Mutational analysis of an antibody Fv designed against GINS protein PSF1

The target was the probable DNA replication complex GINS protein PSF1 (gins1) of Dictyostelium discoideum.

Target sequence: MFTKTAIELIKELRGTDSIPHYNDTSIKATIDEMIALYEDLIKTITEHKEQKKEPFYLQHAITFHNSINRDKRCILAYLNERLNRIKEYRWSSGQSLLPDQLKERLSQNEIQFFSEYDKILTEYNSKVGLDLTIDPQPPKELYIEVRVIKELGEVVLNSGCTVNLNLNTTHFLKRSDITNLVKNGSLEHII

Starting Fv, numbered sequentially along each chain: VH: QVQLVQSGAEVKKPGASVKVSCKAFGYTFTGYYMEWVRQAPGQGLEWVGWIYPNSGGTKYAQKFQGRVTMTRDTSISTAYMELSRLRSDDTAVYYCARTVDVYKNRGFYFDYWGQGTMVTVSS VL: DIQMTQSPSSVSASVGDRVTIACRASQSIWNYLNWYQQRPGKAPQLLIYKASSLESGVPSRFSGSGSGTDFTLTINSLQPEDFATYYCQQYRTYPQTFGGGTKLEIK

Backbone model:
Amino acid sequence: MFTKTAIELIKELRGTDSIPHYNDTSIKATIDEMIALYEDLIKTITEHKEQKKEPFYLQHAITFHNSINRDKRCILAYLNERLNRIKEYRWSSGQSLLPDQLKERLSQNEIQFFSEYDKILTEYNSKVGLDLTIDPQPPKELYIEVRVIKELGEVVLNSGCTVNLNLNTTHFLKRSDITNLVKNGSLEHII
Amino acid sequence: QVQLVQSGAEVKKPGASVKVSCKAFGYTFTGYYMEWVRQAPGQGLEWVGWIYPNSGGTKYAQKFQGRVTMTRDTSISTAYMELSRLRSDDTAVYYCARTVDVYKNRGFYFDYWGQGTMVTVSS
Amino acid sequence: DIQMTQSPSSVSASVGDRVTIACRASQSIWNYLNWYQQRPGKAPQLLIYKASSLESGVPSRFSGSGSGTDFTLTINSLQPEDFATYYCQQYRTYPQTFGGGTKLEIK
């Protein structure tokens, strides 16, 4: 019976509410079946075209063609559903990092897809924040509360403002003005 | 509805092997990973490994690599863990547990546990 | 391997008390942390997943917090059924590891 392996791929996904191991073996087996079916299709068309003696050769050709298309649709549905579940994980987890259990289950291409999807989401979130700061209303840039870890004294921020950053004092400052100071350990973000 | 039922307690001598079974009820056995975790008397929990019943694929903690074998029989929805070359420090309760891995707002955790199988290794 | 350190190793408390249990990871695990409760003679049961999300059917007196390396489980207004051993578990990196446990005993 044709397409049995392809149908089992779909059943695997439908039998679970998780992302199971990428079934490379069954995908390869389904592709091999498609190749064999294509060879049989060509052989059927060629032999009957030359001899024209079998009144049902069209039925055989249609069966092979439909089986190839069904295998193709099953593989594409399997891959697409897996990608949808990976996207849903990124949205629901809120994390840019895959745990080892999930990473192990994904193909290399799927891991790369997650990475590129994460970059797109991260870039979009930055643009939304930037767009919010262009509003003619008072600036809506994200301010964060920070503690001064290293005595900095009087500092001129990127915005042109001057602040006095004395050791152990706390300040509510625009993140874009102090990113480097937080990165270098001079300021500590208070959550 | 979901239930994991393990085989009974075992007493073994050092150097022997033990095979613990875990029969699954109430869910699609091949659709979820099965994990094994052990607990020595009065001690904490230690992960042993998992089996994916669909493929029979396994992963073992390095500590058990070479001594543990996990298998399954999908026709009776049963997972097995066999531990060889038993030592006295292998005395523990061995649990099977189902992993829920979650693309929808959940982490990876063990949602259903077997009742445990006490394995005692004594000379 | 990521080591999970729980403190205290045991605590005595009375019904109605508030108890806080700490769990520290040897490296960042983001929020990839679960809490389990184990009553004597029983298998562990999930309380909290993703550091702070309550499992269905778990009483609201349980809460989890933290991210990165430092996590806490808080039990408000202890009940008699809460006297058990509590374990944290990280799942960021293989091997999955558990804390040493915190035994909560009746005073």

All structures and binding effects described here were predicted computationally, not measured.

Trial 1. With heavy Trp50→His/light Trp30→Arg, predicted binding held about steady against the starting design. Heavy Trp50 had rested against target His21, whereas the smaller histidine found no lasting partner. Light position 30 exchanged packing with target Gln95 and Leu97 for a salt bridge to target Asp131 and hydrogen bonds to target Thr133. These polar contacts belonged to a different pose and brought no net gain, so the starting design remained the running best.

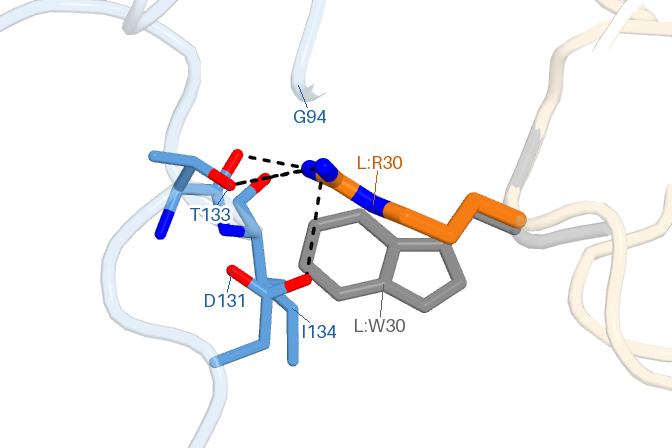
Light Trp30→Arg near target Gly94, Asp131, Thr133 and Ile134, with the earlier binder overlaid on the new pose (old side chain gray, new one orange, target residues blue). Dashes in these pictures mark polar contacts in a single prediction; only those that persist from model to model count as bonds in the text.

Trial 2. Heavy Trp50→Asn/heavy Tyr52→Leu/light Gln96→His weakened the modelled interaction and was not retained. Heavy Trp50 and Tyr52 had lain against target His21 and Pro20, respectively, and the tyrosine had hydrogen-bonded to target Glu12. Light Gln96 had only grazed target Gln101. The variant could not be placed reliably, possibly because two aromatic contacts were removed at once.

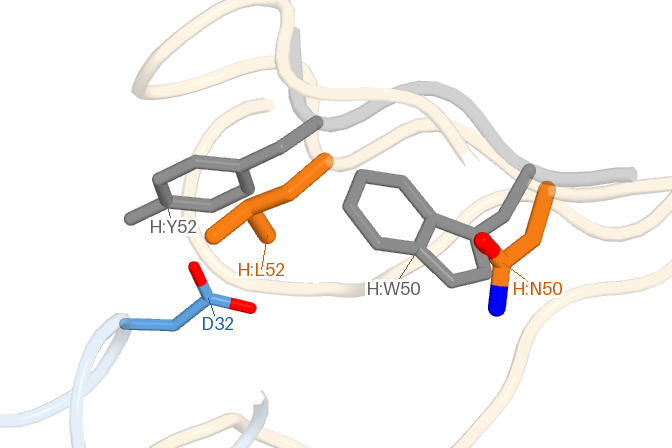
Heavy Trp50→Asn/heavy Tyr52→Leu near target Asp32, with the earlier binder overlaid on the new pose.

Trial 3. Upon heavy Arg106→Ala/light Trp30→Tyr/light Arg92→Tyr, the complex was predicted to form far more readily. Heavy Arg106 had made no stable contact, but alanine fitted against target Tyr89, Ser92 and Ser93. Both new light-chain tyrosines preserved existing contacts: position 30 with target Gln95 and Leu97, and position 92 with target Leu97 and the Asp100 backbone. Hydrogen bonds appeared from heavy Tyr103, heavy Lys104 and light Asn31 to target Asp17, Ser92 and Ser93, respectively, although heavy Asn105 and Phe108 lost some packing. The small alanine may have let CDR-H3 settle against the target helix, but its contribution was not isolated. All three mutations were carried forward.

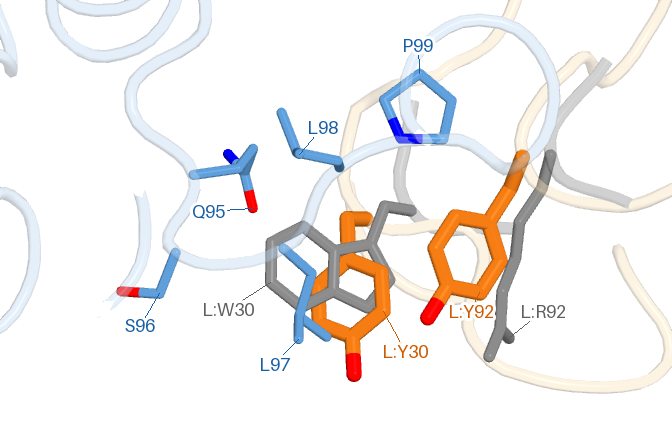
Light Trp30→Tyr/light Arg92→Tyr beside the target stretch from Gln95 to Pro99.

Trial 4. The binder with light Tyr30→Trp/light Tyr32→Thr/light Tyr92→Arg was a far weaker predicted hit than the running best and was discarded. No reliable pose emerged. Two mutations restored starting residues that had supported an interface before, which suggested a role for the third. Light Tyr32 had packed against target Gln95 and Pro99 and hydrogen-bonded to the target Leu97 backbone, and threonine was probably too short to do the same.

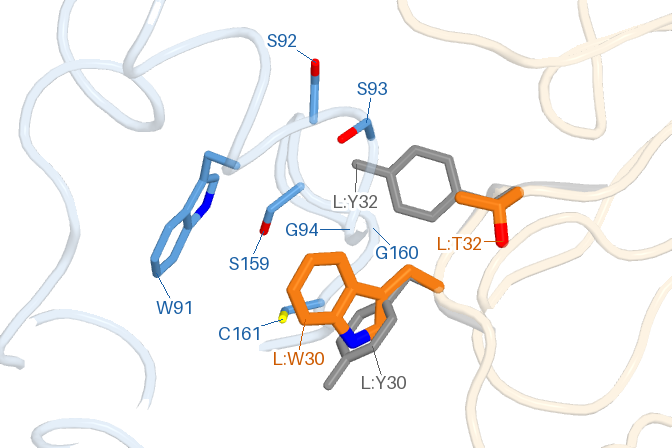
Light Tyr30→Trp/light Tyr32→Thr near target Trp91 to Gly94 and Ser159 to Cys161, with the earlier binder overlaid on the new pose.

Trial 5. For light Tyr30→Trp/light Tyr91→Trp/light Tyr92→Arg, computed binding went down sharply, and the running best was kept. Light Tyr91 had hydrogen-bonded through its backbone to target Gln101, while the other two tyrosines had lain against target Leu97. The variant's placement was uncertain. A bulkier ring at light position 91 may have crowded the interface, but the two reversions shared with trial 4 could have contributed to both losses.

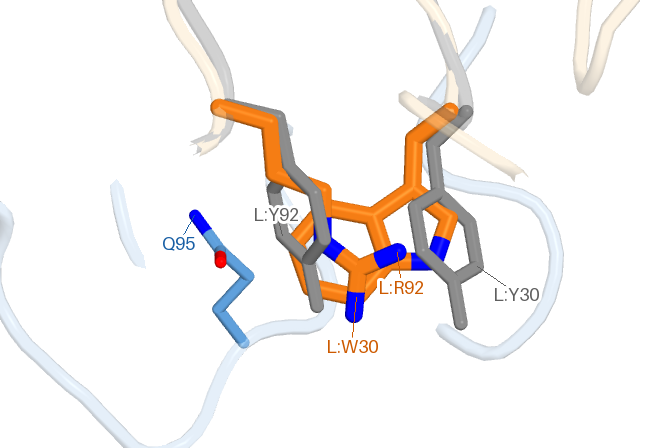
Light Tyr30→Trp/light Tyr92→Arg near target Gln95, with the earlier binder overlaid on the new pose.

Trial 6. Heavy Asp101→His/heavy Asn105→Ser was predicted to be a strongly affinity-reducing change and was dropped. Heavy Asp101 had formed a salt bridge with target Arg105 and a hydrogen bond with target Ser18, whereas heavy Asn105 had only brushed target Ser92. Histidine lacks aspartate's negative charge, so loss of the ion pair was the likelier reason that no well-defined complex was obtained.

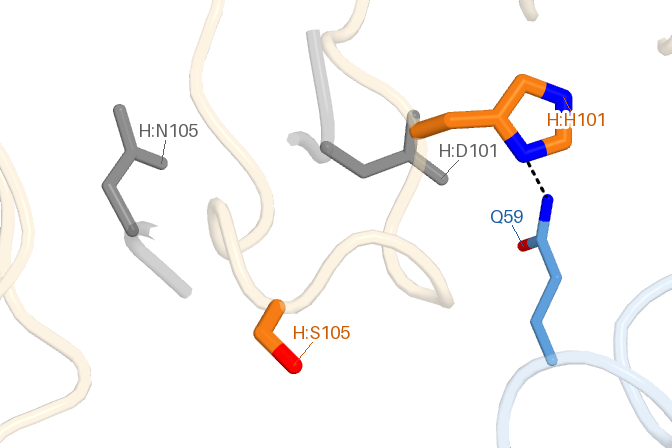
Heavy Asp101→His/heavy Asn105→Ser near target Gln59, with the earlier binder overlaid on the new pose.

Trial 7. With heavy Glu35→His/light Thr93→Ser, predicted binding improved over the running best. Light Thr93 had simply rested against target Asp100, whereas serine hydrogen-bonded to it, perhaps because a hydroxyl orients more freely without the neighbouring methyl. Neither residue at heavy position 35 made a lasting target contact, so the contacts did not explain any effect there. Both mutations were carried forward.

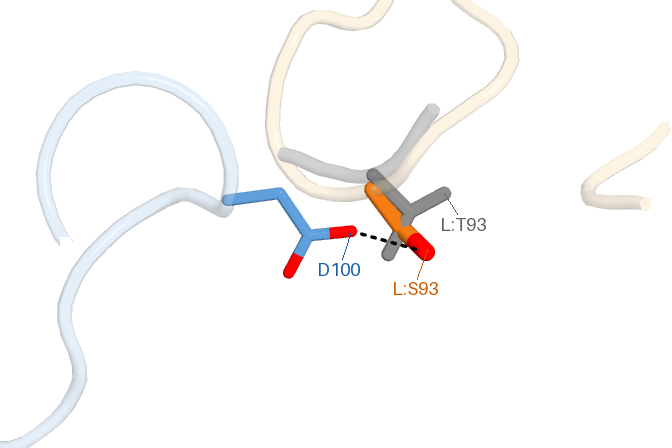
Light Thr93→Ser beside target Asp100.

Trial 8. Heavy Lys59→Asn/heavy Ala106→Val greatly weakened the modelled interaction and was not retained. The variant had no dependable pose. Neutral asparagine could not replace the salt bridge from heavy Lys59 to target Glu104, and branched valine may have been too large for alanine's place against target Tyr89, Ser92 and Ser93. The two effects were not separated.

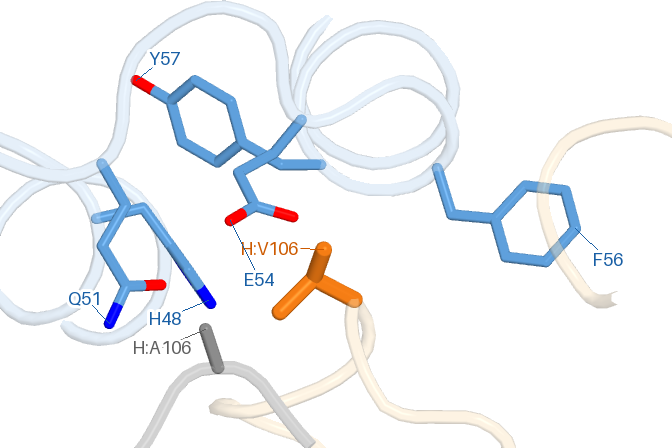
Heavy Ala106→Val near target His48, Gln51, Glu54, Phe56 and Tyr57, with the earlier binder overlaid on the new pose.

Trial 9. Upon heavy Tyr33→Trp/heavy Thr99→Asn, the complex was expected to form far less readily, and the running best stood. Heavy Tyr33 had both packed against and hydrogen-bonded to target Arg105, while heavy Thr99 had no consistent target partner. The new arrangement was unresolved. Tryptophan's extra bulk and missing hydroxyl may have disturbed the arginine contact, although the asparagine could also have mattered.

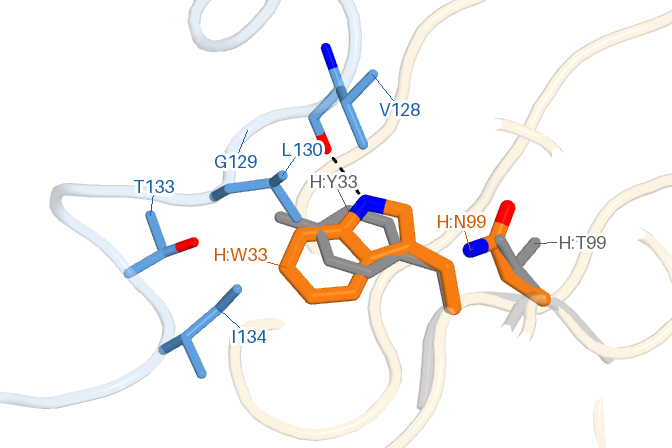
Heavy Tyr33→Trp/heavy Thr99→Asn near target Val128, Leu130, Thr133 and Ile134, with the earlier binder overlaid on the new pose.

Trial 10. The binder with heavy Thr99→Asn/heavy Phe108→Asn was a much weaker predicted hit and was set aside. Heavy Phe108 had pressed against target Gln101, and replacing its ring with a small amide may explain why the variant could not be positioned with confidence. Heavy Asn99 was shared with trial 9, however, so a penalty from that residue remained possible.

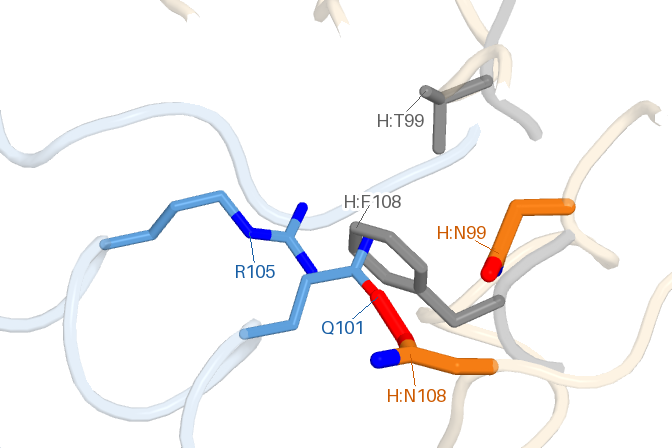
Heavy Thr99→Asn/heavy Phe108→Asn with target Gln101 and Arg105.

Trial 11. For heavy Thr99→Gln/heavy Val102→Ser, computed binding went up. Heavy Gln99 hydrogen-bonded to target Gln101, plausibly spanning a gap too wide for threonine. Heavy Val102 had packed against target Asp17, which serine hardly reached. The pose shifted: heavy Lys104 gained a salt bridge to target Asp17, heavy Phe108 met target Arg105, and the heavy Tyr103 backbone hydrogen-bonded to target Ser92. Neither mutation was tested alone, and both were carried forward.

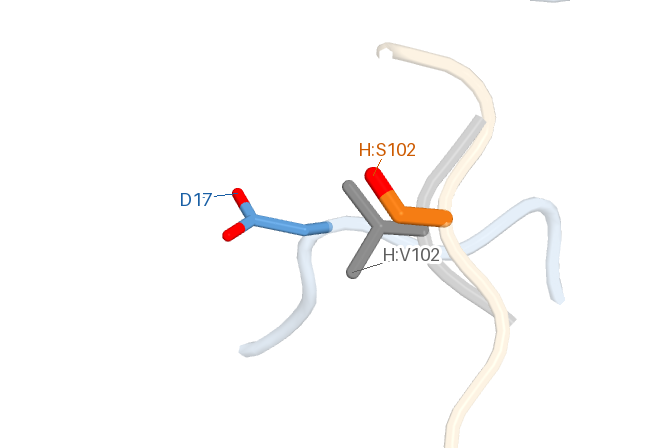
Heavy Val102→Ser beside target Asp17.

Trial 12. Heavy Phe108→Gly/light Ser93→Arg reduced predicted affinity severely and was dropped. Heavy Phe108 had by then been nestled among target Tyr89, Gln101, Leu102 and Arg105, and light Ser93 had hydrogen-bonded to target Asp100. No trustworthy pose remained. Glycine probably left a cavity, and arginine, although opposite in charge to the aspartate, may have been too long for the site.

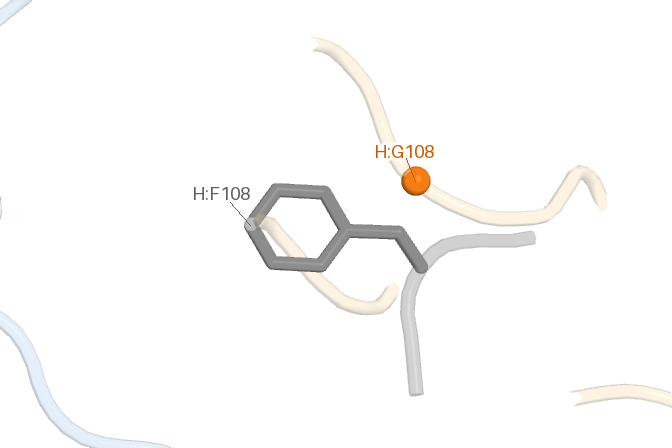
Heavy Phe108→Gly, with the earlier binder overlaid on the new pose and no target residue near enough to draw.

Trial 13. With heavy Ser102→Val/heavy Ala106→Phe, predicted binding deteriorated greatly, and the running best was kept. The valine made no lasting contact. The phenylalanine lay against target Ile19, Glu88 and Tyr89, leaving alanine's contacts with target Ser92 and Ser93 behind. Despite some gains elsewhere, heavy Tyr103 lost its packing with target Ile19 and its backbone hydrogen bond to target Asp17, and heavy Tyr33 lost its hydrogen bond to target Arg105. Because valine had been tolerated earlier, the likelier cause was the new ring competing with heavy Tyr103 for space.

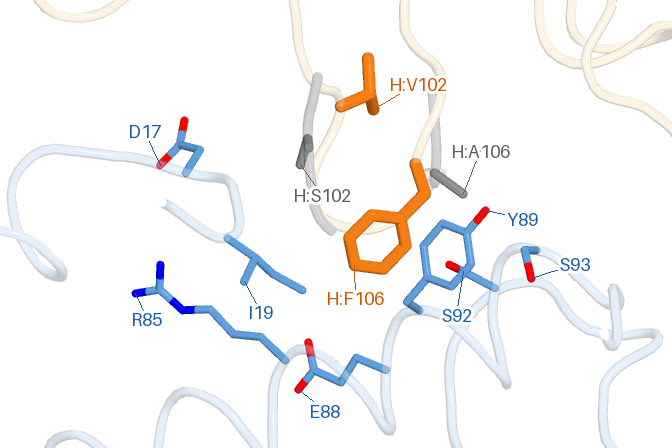
Heavy Ser102→Val/heavy Ala106→Phe with target Asp17, Ile19, Arg85, Glu88, Tyr89, Ser92 and Ser93.

Trial 14. Heavy Tyr33→Asn/light Tyr92→His weakened the modelled interaction and was not retained. Heavy Asn33 hydrogen-bonded to target His21 and Gln101 but gave up the tyrosine's hold on target Arg105. Light His92 kept the contacts with target Leu97 and Asp100 but not Leu98. Heavy Trp50 and Tyr52 gained contacts, while the heavy Lys104 salt bridge and the light Ser93 hydrogen bond disappeared. The gains apparently did not offset these losses and the reduced aromatic packing.

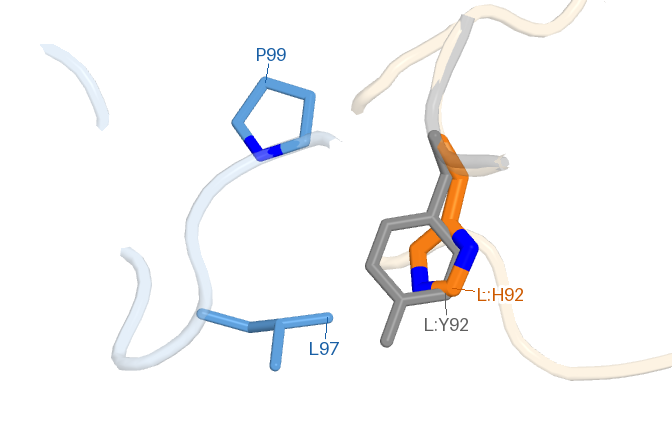
Light Tyr92→His near target Leu97 and Pro99, with the earlier binder overlaid on the new pose.

The best design overall was that of trial 11, which had a confidently modelled interface and was predicted to bind far better than the start. It carried heavy Glu35→His/Thr99→Gln/Val102→Ser/Arg106→Ala and light Trp30→Tyr/Arg92→Tyr/Thr93→Ser.

Final sequence: VH: QVQLVQSGAEVKKPGASVKVSCKAFGYTFTGYYMHWVRQAPGQGLEWVGWIYPNSGGTKYAQKFQGRVTMTRDTSISTAYMELSRLRSDDTAVYYCARQVDSYKNAGFYFDYWGQGTMVTVSS VL: DIQMTQSPSSVSASVGDRVTIACRASQSIYNYLNWYQQRPGKAPQLLIYKASSLESGVPSRFSGSGSGTDFTLTINSLQPEDFATYYCQQYYSYPQTFGGGTKLEIK

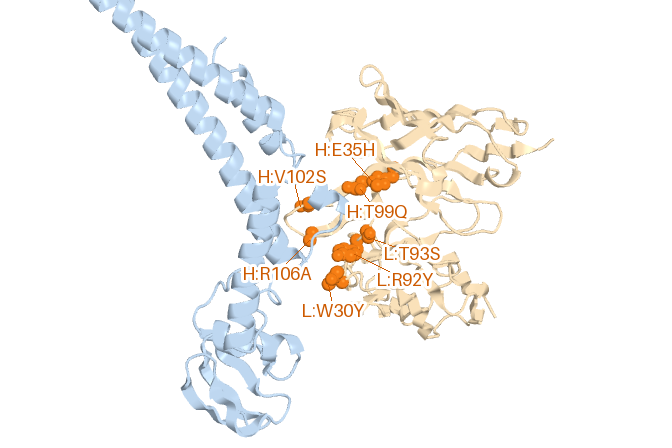
The whole final complex, with the target pale blue, the binder pale orange and side chains that differ from the start as orange spheres.

Because mutations were always combined, preferences at single positions were inferred. The predictions favored aromatic side chains across the interface. Light-chain tyrosines 30, 32, 91, 92 and 94 lined the target from Gln95 to Glu104. Heavy Tyr33 and Phe108 covered target Gln101 and Arg105, and heavy Tyr103 bridged the target's Asp17–Ile19 loop and the helix bearing Arg85, Glu88 and Tyr89.

They also favored matched charges, with heavy Asp101, Lys59 and Lys104 facing target Arg105, Glu104 and Asp17, respectively. The preferred design had a small residue at heavy position 106 and polar side chains of suitable reach: heavy Gln99 for target Gln101, and light Ser93 for target Asp100. The predictions argued against adding bulk at heavy position 106, removing the charge at heavy position 59 or 101, shrinking the contacting aromatics, or enlarging heavy Tyr33 or light Tyr91 to tryptophan.